The target was a thiol:disulfide interchange protein from Burkholderiales, a member of a family that makes and rearranges disulfide bonds in other proteins.

Target sequence: MLLAAVLAVAALGGCSRSGSGDAADGQRSAAAAPAVSPEAAYGLAAGGSGVQVGQLMAANTVYVFFDPQCPHCASLWQASKPLLGKLKMVWVPVELMGAESGKLGAAILASPQPVEALERHESLVSQRAPLTAPPADEGARAKIAANTELFGKLGAESVPTLYFRHAKSGQYGSHSGTVSTEQLKAMVGL

Starting sequence of the 65-residue minibinder: NDDEPLTDEDLEREARRNYPDLFRDERGRREYERLRRFKDFFFSPSEFRRWFRRQYEEWRRRYGR

Co-folded model of the target and the binder:
């Protein structure tokens, strides 16, 4: 019994040699951050400042966090359009990819016609056209900063990211990355 | 072909070759680390490279003097 304790320590030395990978996991941050339930994440996402589109009387909303420079976000916009007769979405701009993203997002939020501004912007992204933004309104810039902070609190790392509630089951969920029209329809219970 | 995924190693080698002042000090290295996060946010490496160049030129205007 006493002699085995010494040998067991020596045997574990080999594991220490091979176990260096566990210290390399940026995964420490995932373990350190409290998990946010799908329902809590949906409630937090509702606090974002965004552009409301689609069927405004729909019972459930899909919150979409996006960066105005992201081509995959433009892909999601195109995939969403056929569903807007039945679906309510709020498109929440964040400043992930750089300062131009904040300027572009602020211009969309400050527009007298935000839905038209969002459509025009995402069309330009889809066409790979140059993107320019006027000087940002200070109030709109503050909304972008708050959205970006909220995006971080949600633990989201990429765009687009969707937060939704299934229209038939009532279950809450999230998704990172773009989806097809059919995938979006299934995801939200249409 | 240019359709191949751009690895992190290839990106760094290319960026050091094309934009050496980005790696001269910590401010530039911070900008490089930020930009490389987005290499897969584009449909092609060519689109990412064009975007990267625009970001570098803005950084250079702001801090390159």
């Amino acid at each position: 019994m006493l002699l085995a304790a010494v040998l067991a320590v020596a045997a574990l030395g080999g594991c220490s040699r091979s176990g260096s990978g566990d210290a390399a996991d940026g995964q420490r941050s995932a373990a350190a951050a409290p998990a946010v339930s799908p329902e809590a994440a949906y409630g937090l996402a509702a606090g974002g400042s965004g552009v409301q589109v689609g069927q405004l009387m729909a019972a459930n909303t899909v919150y979409v966090f996006f960066d105005p420079q992201c081509p995959h976000c433009a892909s999601l916009w195109q995939a969403s359009k056929p569903l807007l007769g039945k679906l309510k979405m709020v498109w929440v701009p964040v400043e992930l990819m750089g300062a131009e993203s904040g300027k572009l997002g602020a211009a969309i939020l400050a527009s007298p016609q935000p839905v038209e501004a969002l459509e025009r912007h995402e069309s330009l992204v889809s066409q790979r056209a140059p993107l320019t933004a006027p000087p940002a309104d200070e109030g709109a810039r503050a909304k972008i900063a708050a959205n970006t902070e909220l995006f971080g609190k949600l633990g989201a790392e990429s765009v687009p990211t969707l937060y939704f509630r299934h229209a038939k089951s009532g279950q809450y969920g999230s998704h990172s990355g773009t989806v097809s029209t059919e995938q979006l329809k299934a995801m939200v219970g249409l | 072909n240019d359709d191949e995924p751009l690895t992190d190693e290839d990106l760094e080698r290319e960026a050091r070759r094309n934009y050496p002042d980005l790696f001269r000090d910590e401010r530039g290295r911070r900008e490089y680390e930020r930009l490389r996060r987005f290499k897969d946010f584009f449909f092609s490496p060519s689109e990412f490279r064009r975007w990267f160049r625009r970001q570098y030129e803005e950084w250079r205007r702001r801090y390159g003097r």

The site on the target comprised loop residues, including Gln69, Cys70, Leu96, Met97, Arg128, Ser158 and Val159, and a helix bearing Pro71, His72 and Ser75. The starting binder, which was the first lead, met it with Arg34, Phe38 and Phe41 on helix 3, Phe42 and Phe43 in the following loop, and Glu47 and Trp51 on helix 4. All structures and effects described here came from comparing computed models of the interface, and none was measured.

## Step 1: Phe41Ile and Phe42Val

With Phe41Ile and Phe42Val, the binder was predicted to hold far more loosely than the current lead. Phe41 had rested against the target's Leu96, Met97, Ser158 and Val159, and Phe42 against its Pro71 and Met97. The variant could not be placed reliably. Its smaller, branched side chains may have lacked the reach of the rings, and both changes were dropped.

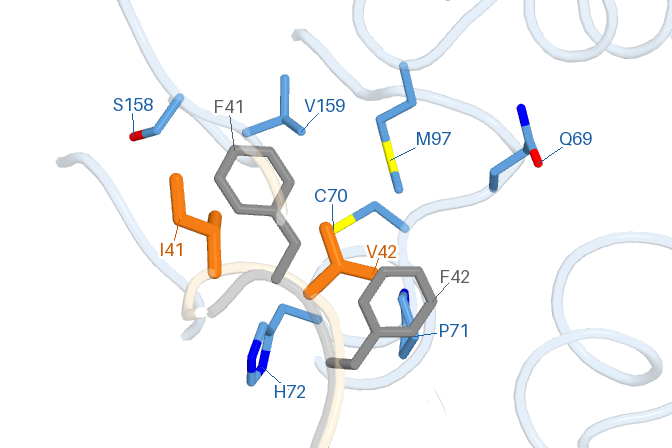
Phe41Ile and Phe42Val are overlaid on the earlier pose, with old side chains gray, new ones orange and target residues, including Pro71, Met97 and Val159, blue. In every panel, a dashed line is a polar contact in that particular model; the text counts only contacts that most of the models share.

## Step 2: Phe38Tyr

Predicted affinity for the Phe38Tyr variant went down sharply. Phe38 had lain against the target's Leu96 and Met97, whereas the variant had no dependable binding geometry. Tyrosine adds only a hydroxyl, which suggests that this nonpolar patch had little tolerance for extra length or polarity. Phe38 was retained.

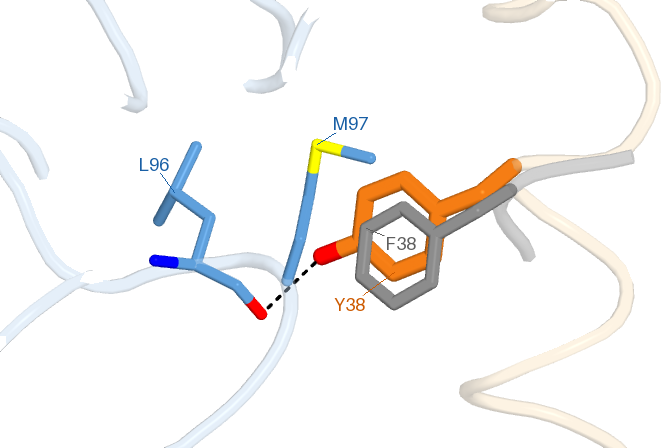
Phe38Tyr is shown with target Leu96 and Met97.

## Step 3: Asp40Ser

If adopted, Asp40Ser was expected roughly to match the current lead as a binder. Asp40, on helix 3, had only grazed the target's His72, while Ser40 hydrogen-bonded to it through the binder's backbone. The neighbouring Phe41 also exchanged contact with target Leu96 for contact with Cys70. These shifts apparently brought no net benefit, and the lead stayed as it was.

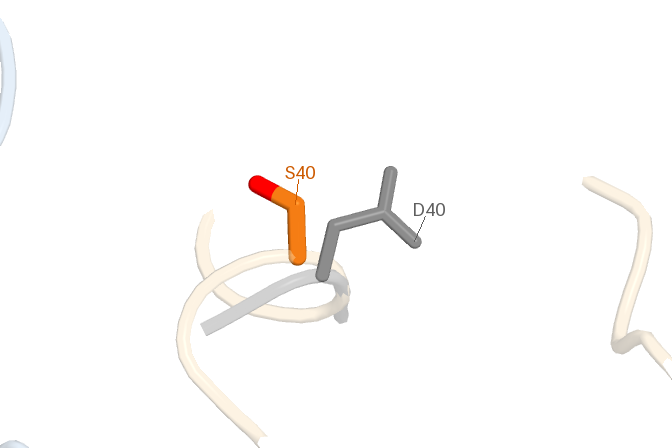
Asp40Ser is shown with no target residue near enough to be drawn.

## Step 4: Phe41Met

Phe41Met appeared detrimental to predicted binding. The ring had spanned target Leu96, Met97, Ser158 and Val159, and no trustworthy contacts could be assigned to its replacement. Methionine is hydrophobic but flexible, so the position probably needed the flat, rigid surface of a ring as well. The change was not kept.

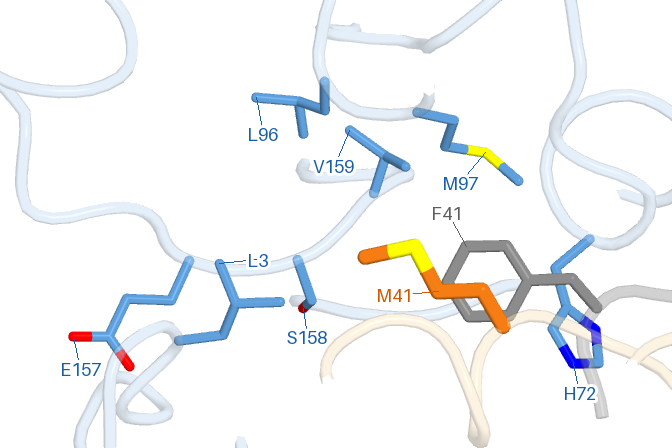
Phe41Met is shown with target residues including Leu96, Met97, Ser158 and Val159.

## Step 5: Phe38Ile, Asp40Gln and Phe41Met

When Phe38Ile, Asp40Gln and Phe41Met were put into the binder, modelled affinity fell steeply. Helix 3 lost the rings that had covered target Leu96 and Met97, along with the aspartate near His72, and the binder's placement became uncertain. The fall exceeded that for Phe41Met alone, implying an added cost from one or both other changes. All were discarded.

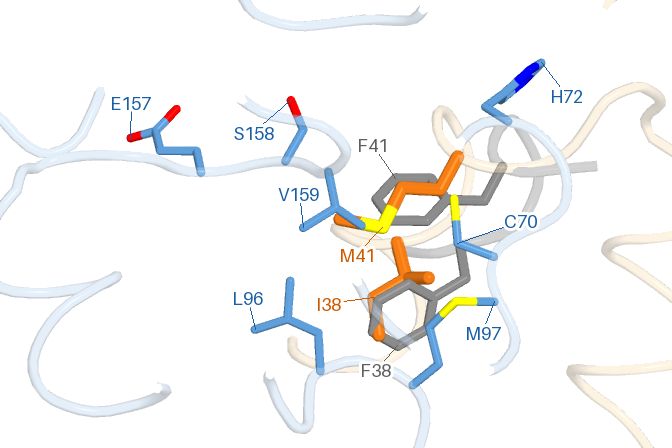
Phe41Met and Phe38Ile are shown with target residues including Leu96, Met97 and Val159.

## Step 6: Phe38Ile, Phe41Arg and Phe43Trp

A binder carrying Phe38Ile, Phe41Arg and Phe43Trp was computed to be much looser than the current lead. Besides removing the same rings, it enlarged the loop residue that had sat against target Pro71, His72 and Ser75. No convincing complex emerged, and the set was rejected. A charge facing largely nonpolar residues was one plausible cause, though it was not isolated.

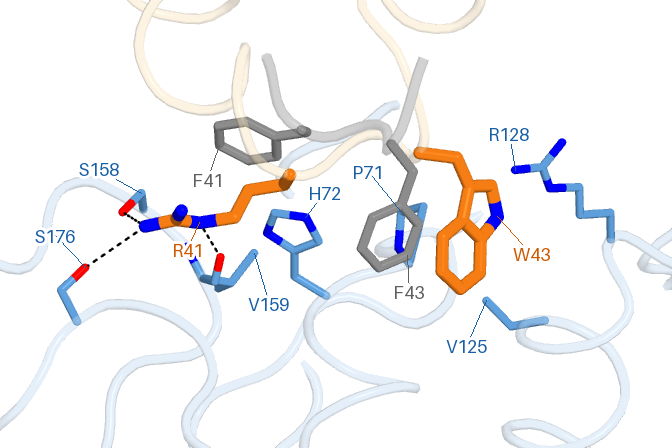
Phe41Arg and Phe43Trp are shown with target residues including Pro71, His72, Ser158 and Val159.

## Step 7: Asp40Ser, Phe41Tyr and Phe43Tyr

Predicted affinity went up with Asp40Ser, Phe41Tyr and Phe43Tyr, and this variant became the current lead. Ser40 again formed its backbone hydrogen bond to target His72. Tyr41 stayed against target Met97, Ser158 and Val159, traded Leu96 for Cys70, and hydrogen-bonded to the backbone of Val159 and, through its own backbone, to His72. Tyr43 remained against target Pro71 and His72 and now hydrogen-bonded to His72 and Ser75.

Because Asp40Ser alone had been neutral, the gain probably involved one or both tyrosines, which preserved the rings while offering hydroxyls to nearby polar groups.

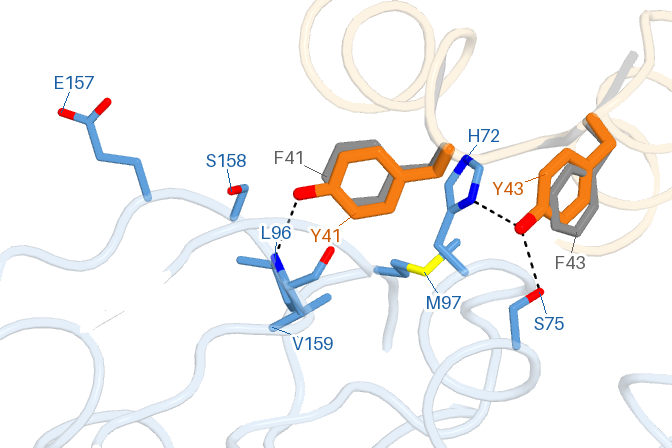
Phe41Tyr and Phe43Tyr are shown with target residues including His72, Ser75, Met97 and Val159.

## Step 8: Arg34Phe, Phe42Lys and Gln55Glu

Had Arg34Phe, Phe42Lys and Gln55Glu gone ahead, the current lead would have remained by far the better predicted binder. Arg34 had hydrogen-bonded to the backbone of target Met97, Phe42 had bridged Pro71 and Met97, and Gln55 on helix 4 had brushed target Gln69, Met97, Gly98 and Glu100. The variant found no reliable position and was set aside. Lost hydrogen bonding, lost packing or repulsion from Glu100 could each have contributed.

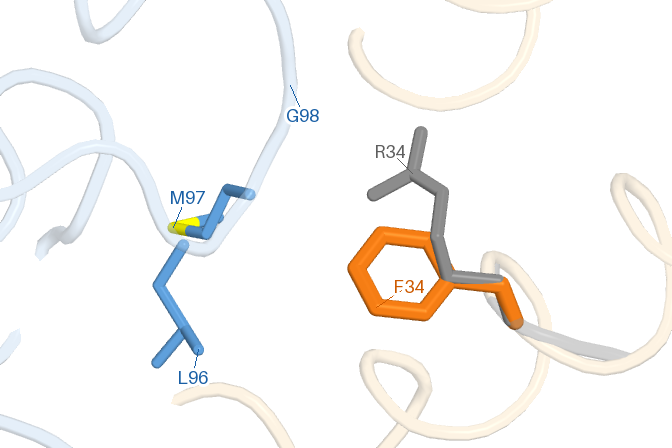
Arg34Phe is overlaid on the earlier pose beside target Leu96, Met97 and Gly98.

## Step 9: Arg34Ile, Phe38Asp and Tyr41Arg

Together, Arg34Ile, Phe38Asp and Tyr41Arg appeared severely detrimental to modelled binding. Each original residue had engaged target Met97, and the new contacts could not be established. Charged groups are costly to bury, so replacing rings with aspartate and arginine probably suited this hydrophobic surface poorly. The lead was unchanged.

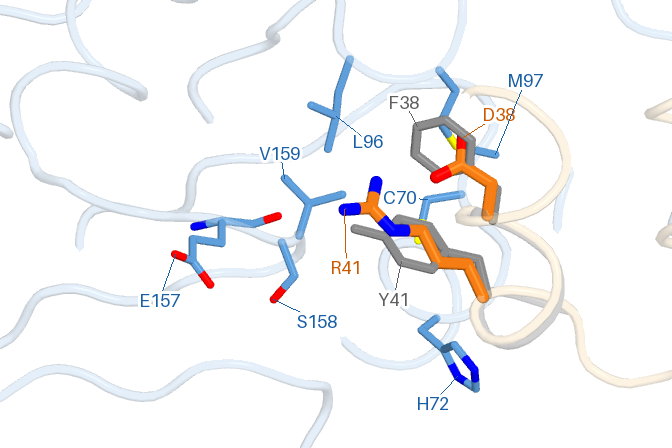
Tyr41Arg and Phe38Asp are overlaid on the earlier pose near target residues including Cys70, Leu96, Met97 and Val159.

## Step 10: Arg34Phe and Arg54Leu

When Arg34Phe and Arg54Leu were introduced, computed affinity fell greatly. Phenylalanine could not reproduce the side-chain hydrogen bond to target Met97, while Arg54 on helix 4 had only skimmed target Gln69 and Glu100. With no credible model of the complex, these modest earlier contacts did not fully explain the loss. Both arginines stayed.

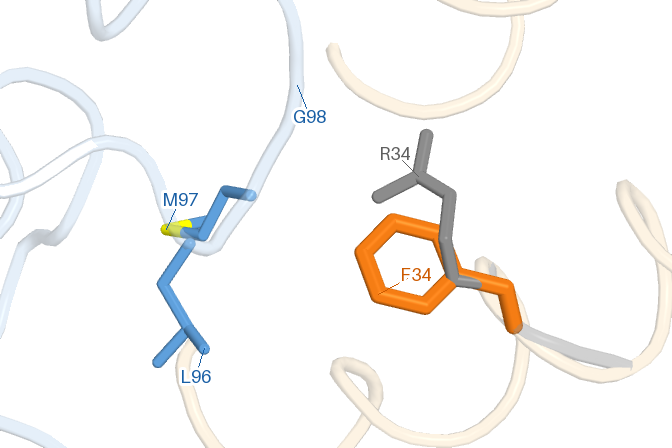
Arg34Phe is superimposed on the earlier pose with target Leu96, Met97 and Gly98.

## Step 11: Phe38Val and Glu47Gln

Phe38Val with Glu47Gln gave a binder predicted to be far looser than the current lead. Valine offered less surface for target Leu96 and Met97, and glutamine lacked the charge with which Glu47 had formed a salt bridge to target Arg128. Either could have mattered, but the variant's placement was too uncertain to tell. Neither was carried forward.

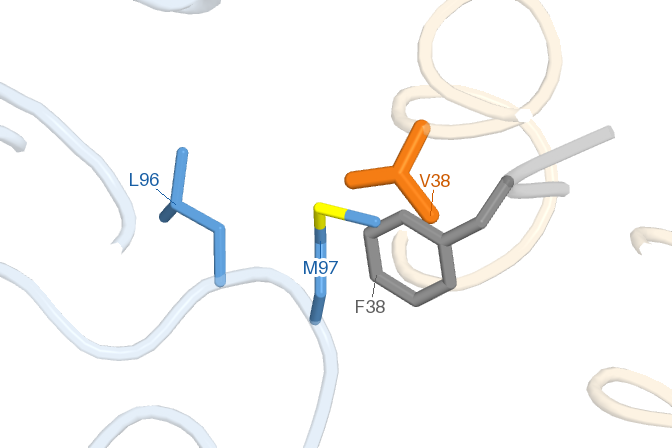
Phe38Val is shown with target Leu96 and Met97.

## Step 12: Arg34Thr, Arg50Asp and Gln55Glu

Predicted affinity went down markedly with Arg34Thr, Arg50Asp and Gln55Glu, so the lead stood. Thr34 lost the bond to target Met97, position 50 on helix 4 made no lasting contact before or after, and Glu55 still brushed target Gln69, Met97 and Gly98 but no longer Glu100. Elsewhere, the binder's Trp51 gained a hydrogen bond to the Met97 backbone, while Tyr41 lost its bond to Val159. The changes may therefore have unsettled the centre of the interface from its edge.

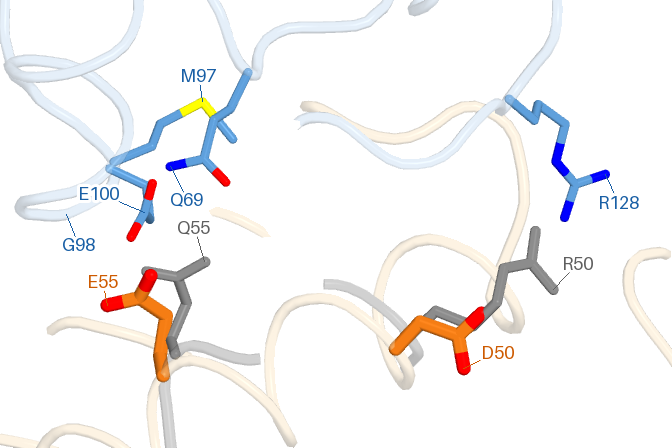
Gln55Glu and Arg50Asp are shown with target Gln69, Met97, Gly98, Glu100 and Arg128.

## Step 13: Arg34Ser, Phe42Tyr and Trp51Met

If adopted, Arg34Ser, Phe42Tyr and Trp51Met were expected to bind far less well than the current lead. The original residues had all contacted target Met97, with Phe42 also touching Pro71 and Trp51 hydrogen-bonding to Gln69. The variant had no well-defined binding mode, perhaps because the enclosure around Met97 was altered in several places at once. It was not retained.

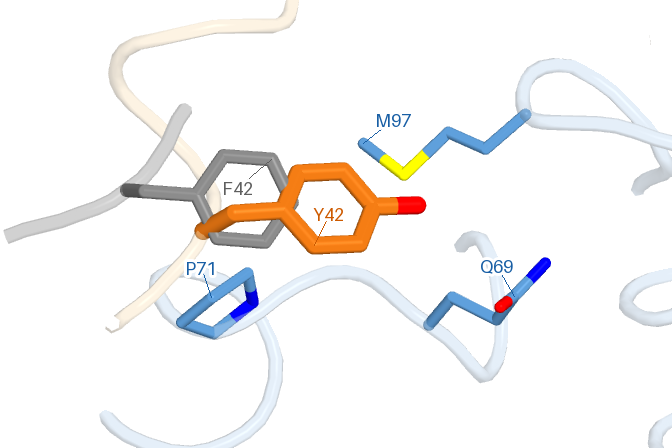
Phe42Tyr is shown with target Gln69, Pro71 and Met97.

## Step 14: Glu33Leu and Ser44Phe

Glu33Leu and Ser44Phe appeared beneficial to predicted binding, and both entered the current lead. Position 33 on helix 3 had no persistent target contact in either form. Ser44 in the loop had also had none, but Phe44 lay against target Arg128, whose long chain and flat, charged head suit an aromatic neighbour. The binder's Arg54 gained a hydrogen bond to target Gln69, while Arg34 lost its bond to Met97. Phe44 offered the more direct explanation, although it was never tested alone.

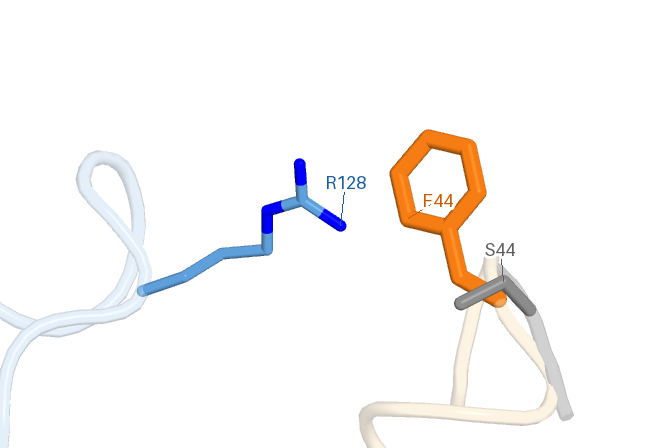
Ser44Phe is shown with target Arg128.

## Step 15: Glu47Asp

When Glu47Asp was put into the binder, predicted affinity rose, and the change was kept. Glu47 on helix 4 had both leaned against target Arg128 and formed a salt bridge with it, whereas Asp47 kept only the salt bridge. The shorter side chain may have paired the charges with less loss of flexibility, or left more room for the binder's Phe44.

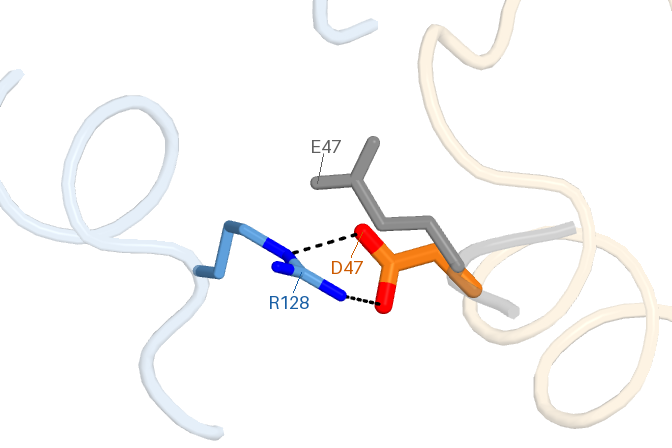
Glu47Asp is shown with target Arg128.

## The resulting design

The best design combined Glu33Leu, Asp40Ser, Phe41Tyr, Phe43Tyr, Ser44Phe and Glu47Asp. Its interface was modelled with confidence, and it was predicted to bind far better than the starting design.

Final sequence: NDDEPLTDEDLEREARRNYPDLFRDERGRREYLRLRRFKSYFYFPSDFRRWFRRQYEEWRRRYGR

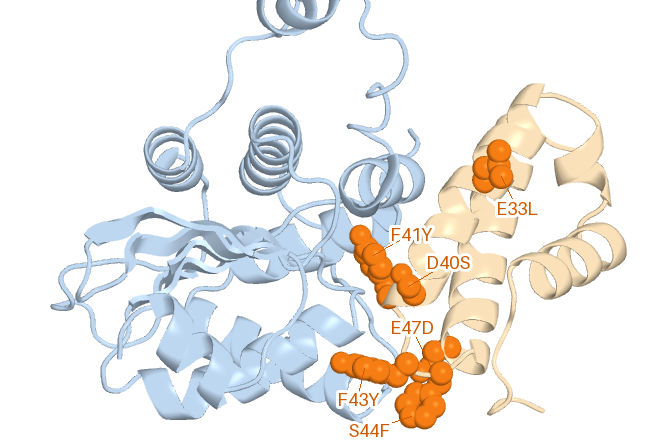
The final complex is shown with the target pale blue, the binder pale orange and side chains that differ from the start as orange spheres.

The predictions favoured an aromatic cluster around the target's Met97, formed by the binder's Phe38, Tyr41, Phe42 and Trp51. Tyrosine suited positions 41 and 43, where the target offered polar partners in the Val159 backbone, His72 and Ser75, and serine was tolerated at position 40. At target Arg128, the preferred arrangement was a ring at position 44 and a short acid at 47, accompanied by a hydrogen bond from the binder's Ser46, despite the like charge of its Arg50 nearby. The binder's Arg54 supplied a hydrogen bond to target Gln69.

The models disfavoured every replacement tried for Phe38, even tyrosine, and every non-aromatic residue tried at position 41. Variants that replaced Arg34, Phe42 or Trp51 also fared poorly, although always alongside other changes. Overall, the predictions favoured keeping the central rings and adding polar groups only where the target had a partner for them.